Variants of a minibinder against phosphoribosyl-AMP cyclohydrolase

The target was phosphoribosyl-AMP cyclohydrolase: MQIDFSKLDGLIPAVVQDDDSNEVLMVGFMNEEALARTRASGFATFFSRTRNTMWMKGETSGNLLKVRRLLIDCDVDTVLVRVERLGDGNVCHTGERTCFFRTLDEMTPDADRQLVEQAR

The starting minibinder was: QSLEQELEQKYRAYRLVTKKIIIHIKKLRVRREELKQQLAQIPDQQSPEWQRLQEELENTIDKISSTIQTKKNFKALHRKRVREIKRRMAQQ

A model of the two together, with the target as the first chain:
Amino acid sequence: MQIDFSKLDGLIPAVVQDDDSNEVLMVGFMNEEALARTRASGFATFFSRTRNTMWMKGETSGNLLKVRRLLIDCDVDTVLVRVERLGDGNVCHTGERTCFFRTLDEMTPDADRQLVEQAR
Amino acid sequence: QSLEQELEQKYRAYRLVTKKIIIHIKKLRVRREELKQQLAQIPDQQSPEWQRLQEELENTIDKISSTIQTKKNFKALHRKRVREIKRRMAQQ
């Protein structure tokens, strides 16, 4: 099976989920090397378009994400990373356990933003 | 960044990640012992509470084993990366 990195300019989305609680913790992006490093090290490693570098989540803070399972979706273009959290367990840069803590009820819909998110 | 700086950054990152892995293993071992004590206080091994705690204990033991293996794999990967950087330095 060959993973399809072609749809997002060499990237695939990586959905990160706590393996115990099933909470969705964050969504990141991986190029082929970031996925290979994730498999080899056992720690979730992502690619940043802004910095044009790979980064192992939690390498500096100690809030590492140890991989328990790697799953690929049916189109072979999105990875689900089931993880065990190390450190204090806070995943979001704001200090929350997950990056999904605000409701859209407080937000104005933006069709352009929605299209950009879909293109990712 | 020079190859010498890249090598130093790899050693620093390795030391930090390894320290966090060791701390995590210690936390898991403490949790394992806490669960053993809690289970010893529940006489009915058919109770849902006993069964939930036993499942957590088994999961904690699995996490310890897998984390120790991850530490070993990470060490091997680090050594491989360091050898590669040193080989490139020798070619300069």

All structures were generated by a model, and the effects on binding were predicted from those interfaces rather than measured.

Round 1 changed Val17 to Asn, in the binder's first helix. Predicted affinity was badly compromised. The valine had rested against the target's Phe43 and Leu64, and with asparagine the binder could no longer be placed reliably. An amide probably pays too much to shed its water between those hydrophobic side chains. The starting design remained the parent, the best variant so far and the base for the next substitution.

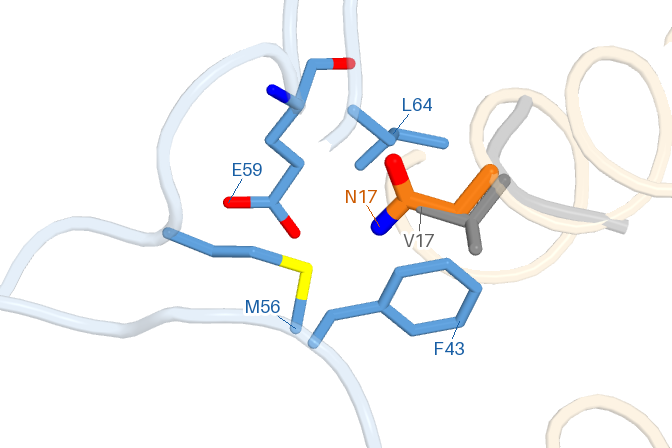
Val17 to Asn, overlaid on the parent's pose, with the old side chain in gray, the new one in orange, and target Phe43, Met56, Glu59 and Leu64 in blue. Dashes in these pictures mark polar contacts in a single prediction; a bond that most other predictions lack is treated as absent in the text.

Round 2 combined Leu16 to Phe in the first helix with Glu55 to Ala in the second. In the model, this mutant looked like an improvement, and it became the parent. Leucine had touched only target Thr60, whereas the ring lay along the target loop from Glu59 to Gly62. Position 55 had no steady contact before or after. Elsewhere, binder Thr67 gained a hydrogen bond to target Lys66. Broader loop coverage is a tempting explanation, but the pair did not separate the two substitutions.

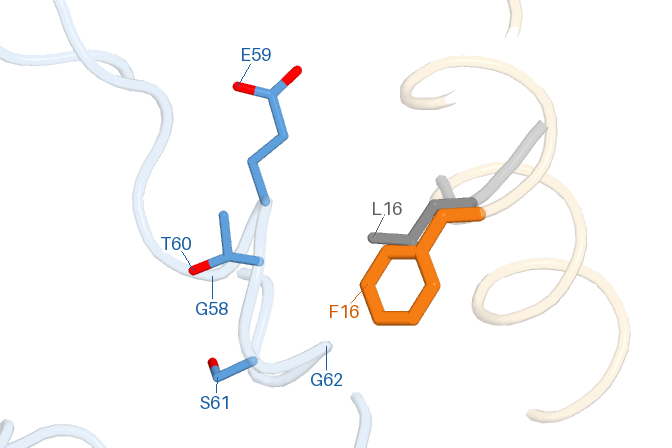
Leu16 to Phe beside the target loop from Gly58 to Gly62.

Round 3 made Asn59 to Glu and Asp62 to Glu, both in the second helix. The prediction was for a much worse binder. Asn59 had hydrogen-bonded to target Asp20 and Arg68, and Asp62 had formed a salt bridge with that arginine. The variant had no dependable binding mode. A new carboxylate might repel Asp20, and a longer acid might overshoot Arg68, though either substitution could have been responsible.

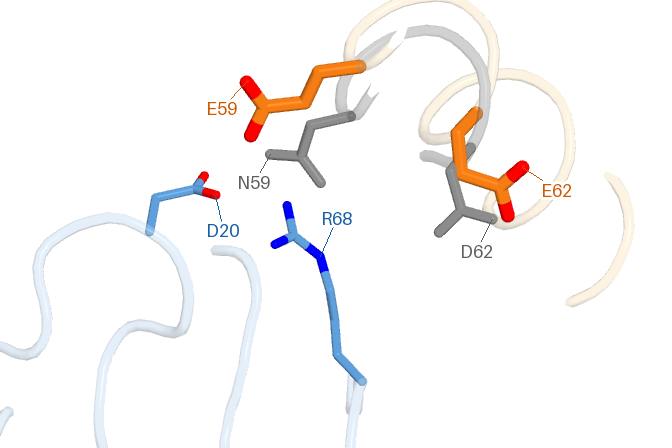
Asn59 to Glu and Asp62 to Glu, with target Asp20 and Arg68.

Round 4 took Lys63 to Ala, in the second helix. With this substitution, affinity was expected to fall steeply. The lysine had made a salt bridge with target Asp20 and leaned on target Glu84, and without it the model found no convincing complex. Those interactions apparently outweighed any cost of sitting near the target's positively charged Arg68.

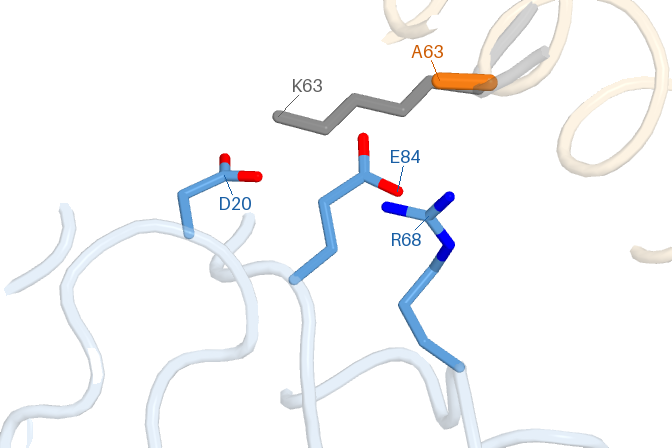
Lys63 to Ala, overlaid on the parent's pose, with target Asp20, Arg68 and Glu84.

Round 5 paired His24 to Arg in the first helix with Arg81 to Asp in the second. Relative to the parent, the pair was predicted to strongly disfavor complex formation. His24 had hydrogen-bonded to target Glu84 while lying against it and Leu86, and Arg81 had sat near the like charge of target Arg37. The variant's placement was uncertain. Since an acid should suit Arg37, I would suspect the exchange of a compact ring for a long, flexible arginine.

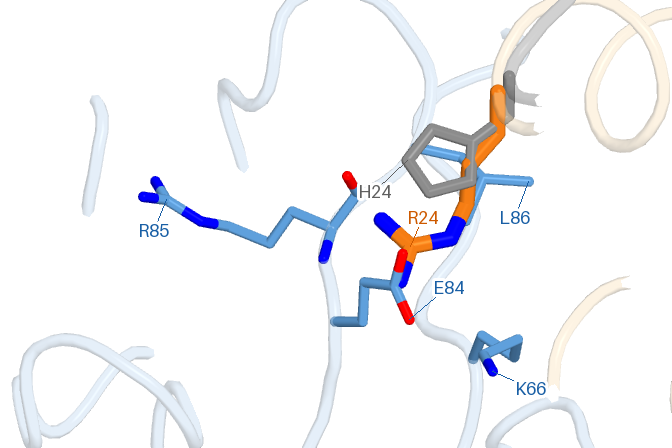
His24 to Arg, overlaid on the parent's pose, with target Lys66, Glu84, Arg85 and Leu86.

Round 6 changed Thr67 to Ile, in the second helix. Computed affinity was severely reduced. The threonine had both touched and hydrogen-bonded to target Lys66, and the isoleucine variant gave no trustworthy pose. Isoleucine keeps the branching but replaces the hydroxyl with a larger hydrocarbon group, which probably suits this charged spot poorly.

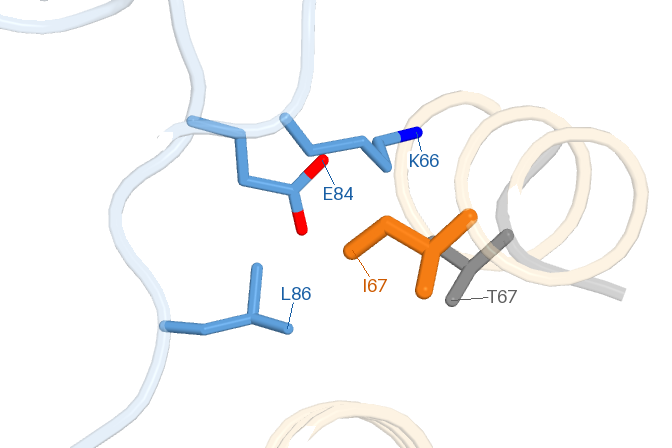
Thr67 to Ile, overlaid on the parent's pose, with target Lys66, Glu84 and Leu86.

Round 7 took Lys20 to Gln, in the first helix. Frankly, the prediction looked like a large improvement, and the substitution was carried forward. The parent's lysine had contacted only target Gly62, while glutamine reached Leu64 as well. A neutral amide is probably easier than a charged amine to tuck against backbone and a leucine. The gain came even though binder Thr67 lost its hydrogen bond to target Lys66.

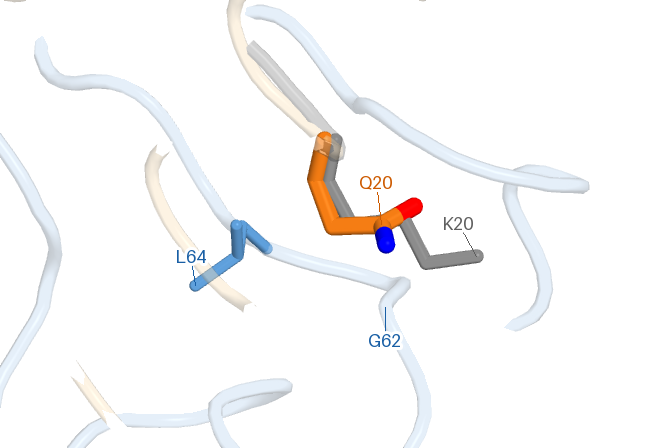
Lys20 to Gln beside target Gly62 and Leu64.

Round 8 combined His24 to Trp with Ser66 to Glu in the second helix. The model marked this as probably a much poorer binder. In the parent, His24 had hydrogen-bonded to target Glu84, and Ser66 to target Lys66. No reliable arrangement emerged for the variant. Both replacements are bulkier, so crowding at either site is plausible, even with a glutamate offered to a lysine.

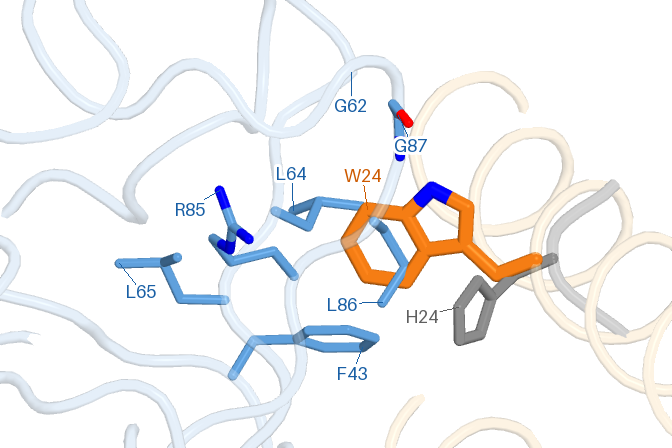
His24 to Trp, overlaid on the parent's pose, with target residues including Phe43, Leu64, Arg85 and Leu86.

Round 9 made Ala13 to Met in the first helix, together with Arg81 to Asp. Carrying both, the binder was expected to gain affinity, and it became the parent. Alanine had only grazed target Glu59, whereas methionine reached target Met56. Asp81 replaced a like-charge encounter with a salt bridge to target Arg37. Binder Leu77 also settled against that arginine, and Thr67 recovered its hydrogen bond. Both substitutions make chemical sense, and neither can take sole credit. The result did strengthen the suspicion against Arg24 in round 5.

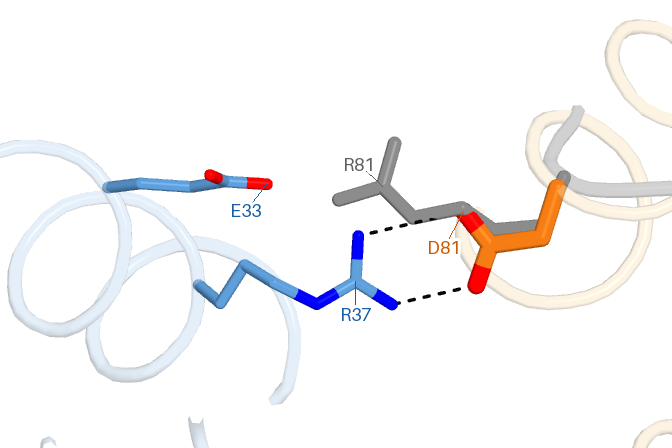
Arg81 to Asp, with target Glu33 and Arg37.

Round 10 paired His24 to Leu with Thr70 to Asp in the second helix. Compared with the parent, complex formation was predicted to be far less favorable. Leucine still touched target Leu86 but lost the hydrogen bond and packing with Glu84. Thr70 had rested on target Phe43 and Lys66, and aspartate kept the former contact while making a salt bridge with the latter. Binder Asn59 and Thr67 also lost their respective hydrogen bonds to target Asp20 and Lys66. The new salt bridge apparently could not make up for these losses.

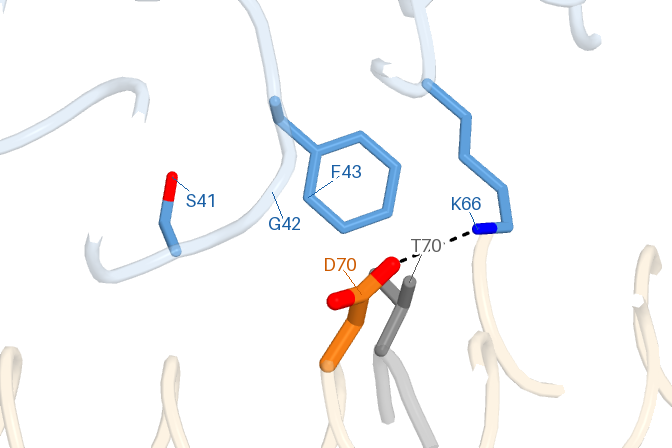
Thr70 to Asp, with target Ser41, Gly42, Phe43 and Lys66.

Round 11 made Phe16 to Asn and Thr67 to Gln. Predicted affinity was essentially unaltered, so the parent stayed. Asn16 traded the ring's broad loop contact for a hydrogen bond to the backbone of target Glu59. Gln67 remained against target Lys66 but hydrogen-bonded to Glu84 instead, and binder Met13 left target Met56. New polar contacts may have offset lost packing. Tolerance of glutamine also suggests that isoleucine's trouble at position 67 was more than size.

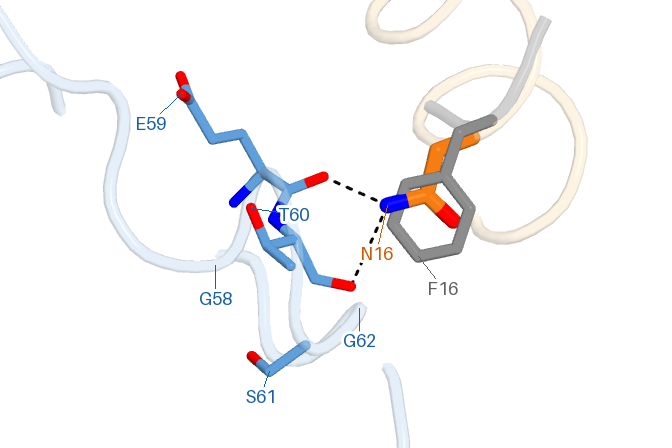
Phe16 to Asn beside the target loop from Gly58 to Gly62.

Round 12 combined Phe16 to Tyr with Ile21 to Trp, both in the first helix. As modelled, this looked like a long step backward. Phe16 had covered the target loop and Ile21 had sat against target Phe43, but the variant could not be positioned with confidence. An indole may be too large beside Phe43, although the tyrosine hydroxyl cannot be excluded as a cause.

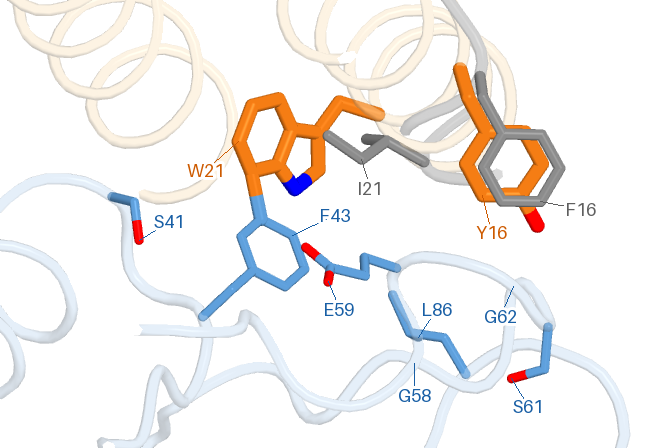
Phe16 to Tyr and Ile21 to Trp, with target residues including Phe43, Glu59, Gly62 and Leu86.

Round 13 tried Thr70 to Asp alone. The prediction read as a probably neutral change, and it was not kept. The salt bridge to target Lys66 appeared again and the Phe43 contact survived. Against that, binder Thr67 lost its hydrogen bond, Gln20 left target Leu64, and Leu77 left target Ala40. This apparently even trade points to His24 to Leu as the main liability in round 10.

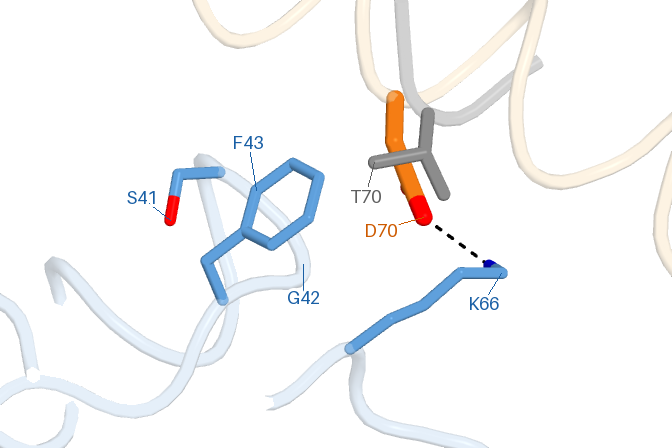
Thr70 to Asp near target Phe43 and Lys66, with Ser41 and Gly42 also drawn.

Round 14 made Phe16 to Met and Lys27 to Asn, both in the first helix. With these in place, affinity was expected to hold steady, and the parent was retained. Methionine touched target Glu59 and Leu64 instead of following the loop as the ring had. Asn27 gave up the lysine's hydrogen bond to the backbone of target Gly87 and found no steady partner, which suggests that this bond was dispensable.

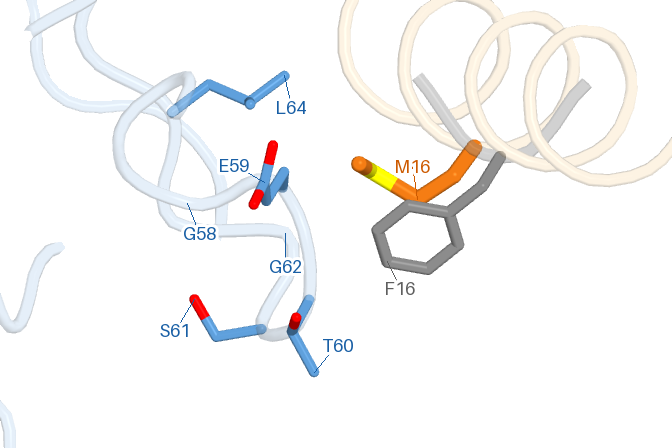
Phe16 to Met, with target Gly58 to Gly62 and Leu64.

Round 15 paired Lys10 to Glu with His24 to Tyr, both in the first helix. Relative to the parent, modelled complex formation seemed unaffected, and neither was kept. Glu10 removed a like charge near target Arg37 but made no lasting contact, and binder Met13 lost touch with target Met56. Tyrosine reproduced the histidine's hydrogen bond to target Glu84 and its packing against Glu84 and Leu86, which probably explains why it was tolerated.

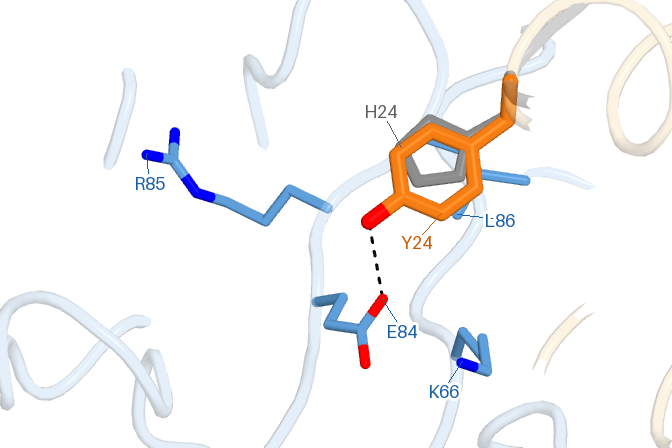
His24 to Tyr, with target Lys66, Glu84, Arg85 and Leu86.

Round 16 combined Val17 to Met with His24 to Glu. Predicted affinity was heavily compromised. No credible pose preserved the valine's contacts with target Phe43 and Leu64, or the histidine's with Glu84 and Leu86. Glutamate would face another acid in Glu84, and methionine might overfill the valine's space, so either could have done the damage.

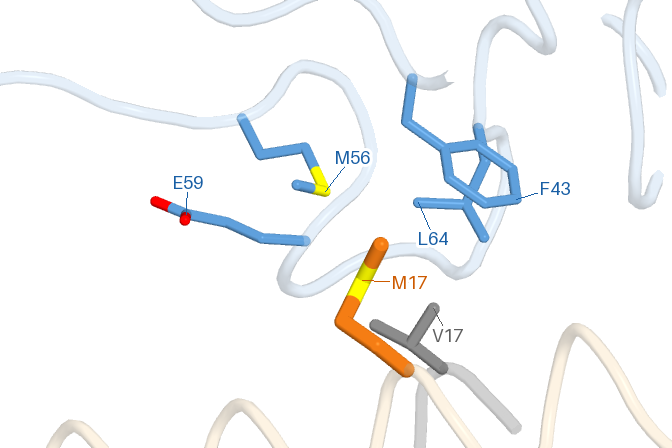
Val17 to Met, overlaid on the parent's pose, with target Phe43, Met56, Glu59 and Leu64.

Round 17 returned Phe16 to Leu. Honestly, the prediction looked like a wash, and phenylalanine stayed. Leucine now touched target Glu59, Thr60, Gly62 and Leu64, missing the ring's contact with Ser61, while binder Gln20 gained a hydrogen bond to the backbone of target Gly87. The ring therefore had no clear advantage in this background, a reason for caution in crediting it with the gain in round 2.

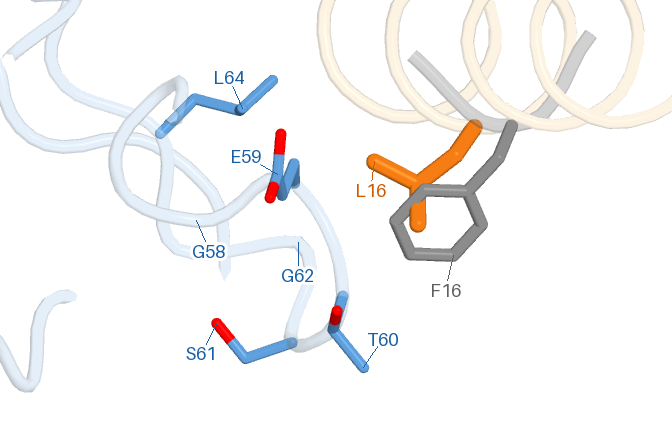
Phe16 to Leu, with target Gly58 to Gly62 and Leu64.

Round 18 changed the binder's Thr60 to Ile and Ser66 to Thr, both in the second helix. The model rated this a likely neutral change, and the parent stood. Position 60 had no steady target contact with either side chain. Thr66 kept the hydrogen bond to target Lys66 and added one to Arg68, and the backbone of binder Lys63 also bonded to Lys66. The contacts do not explain why these additions brought no gain.

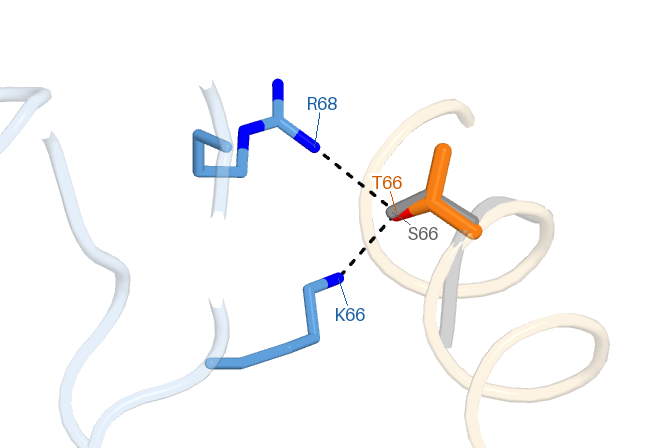
Ser66 to Thr, with target Lys66 and Arg68.

The best design overall was the round 9 variant, predicted to bind far better than the start, with a confidently modelled interface. It carried Ala13 to Met, Leu16 to Phe, Lys20 to Gln, Glu55 to Ala and Arg81 to Asp.

Its sequence was: QSLEQELEQKYRMYRFVTKQIIIHIKKLRVRREELKQQLAQIPDQQSPEWQRLQAELENTIDKISSTIQTKKNFKALHRKDVREIKRRMAQQ

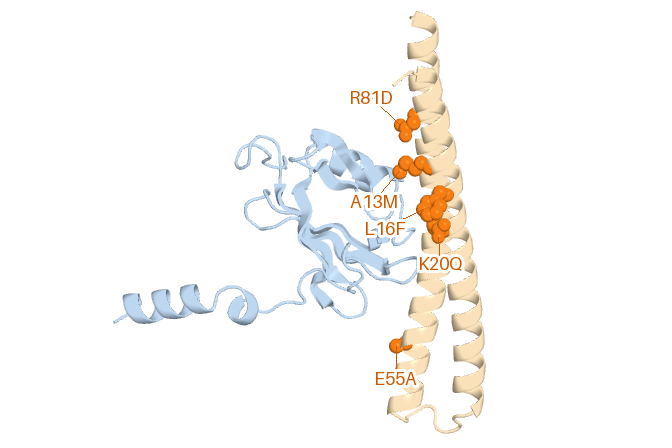
The whole final complex, with the target in pale blue, the binder in pale orange, and side chains that differ from the start as orange spheres.

On the binder's first helix, the predictions favor modest hydrophobic side chains, Val17 and Ile21, against the patch formed by target Phe43 and Leu64. Beside them they prefer neutral glutamine to lysine at position 20, the clearest gain from a single substitution. Position 24 is best served by a ring that can hydrogen-bond to target Glu84 while resting on Leu86, as histidine and tyrosine did. Position 16 is more forgiving, with leucine comparable to phenylalanine, and methionine and asparagine tolerated in paired substitutions.

On the second helix, they favor Lys63 facing target Asp20, Asn59 and Asp62 facing target Arg68, and neutral hydrogen-bonding side chains at positions 66 and 67 around target Lys66. Asp81 opposite target Arg37 was favored together with Met13 on the first helix. They argue against asparagine at 17, leucine at 24, alanine at 63 and isoleucine at 67. On the weaker evidence of pairs, they also discourage arginine, tryptophan or glutamate at 24, extra bulk at 17 or 21, and glutamate at 59, 62 or 66.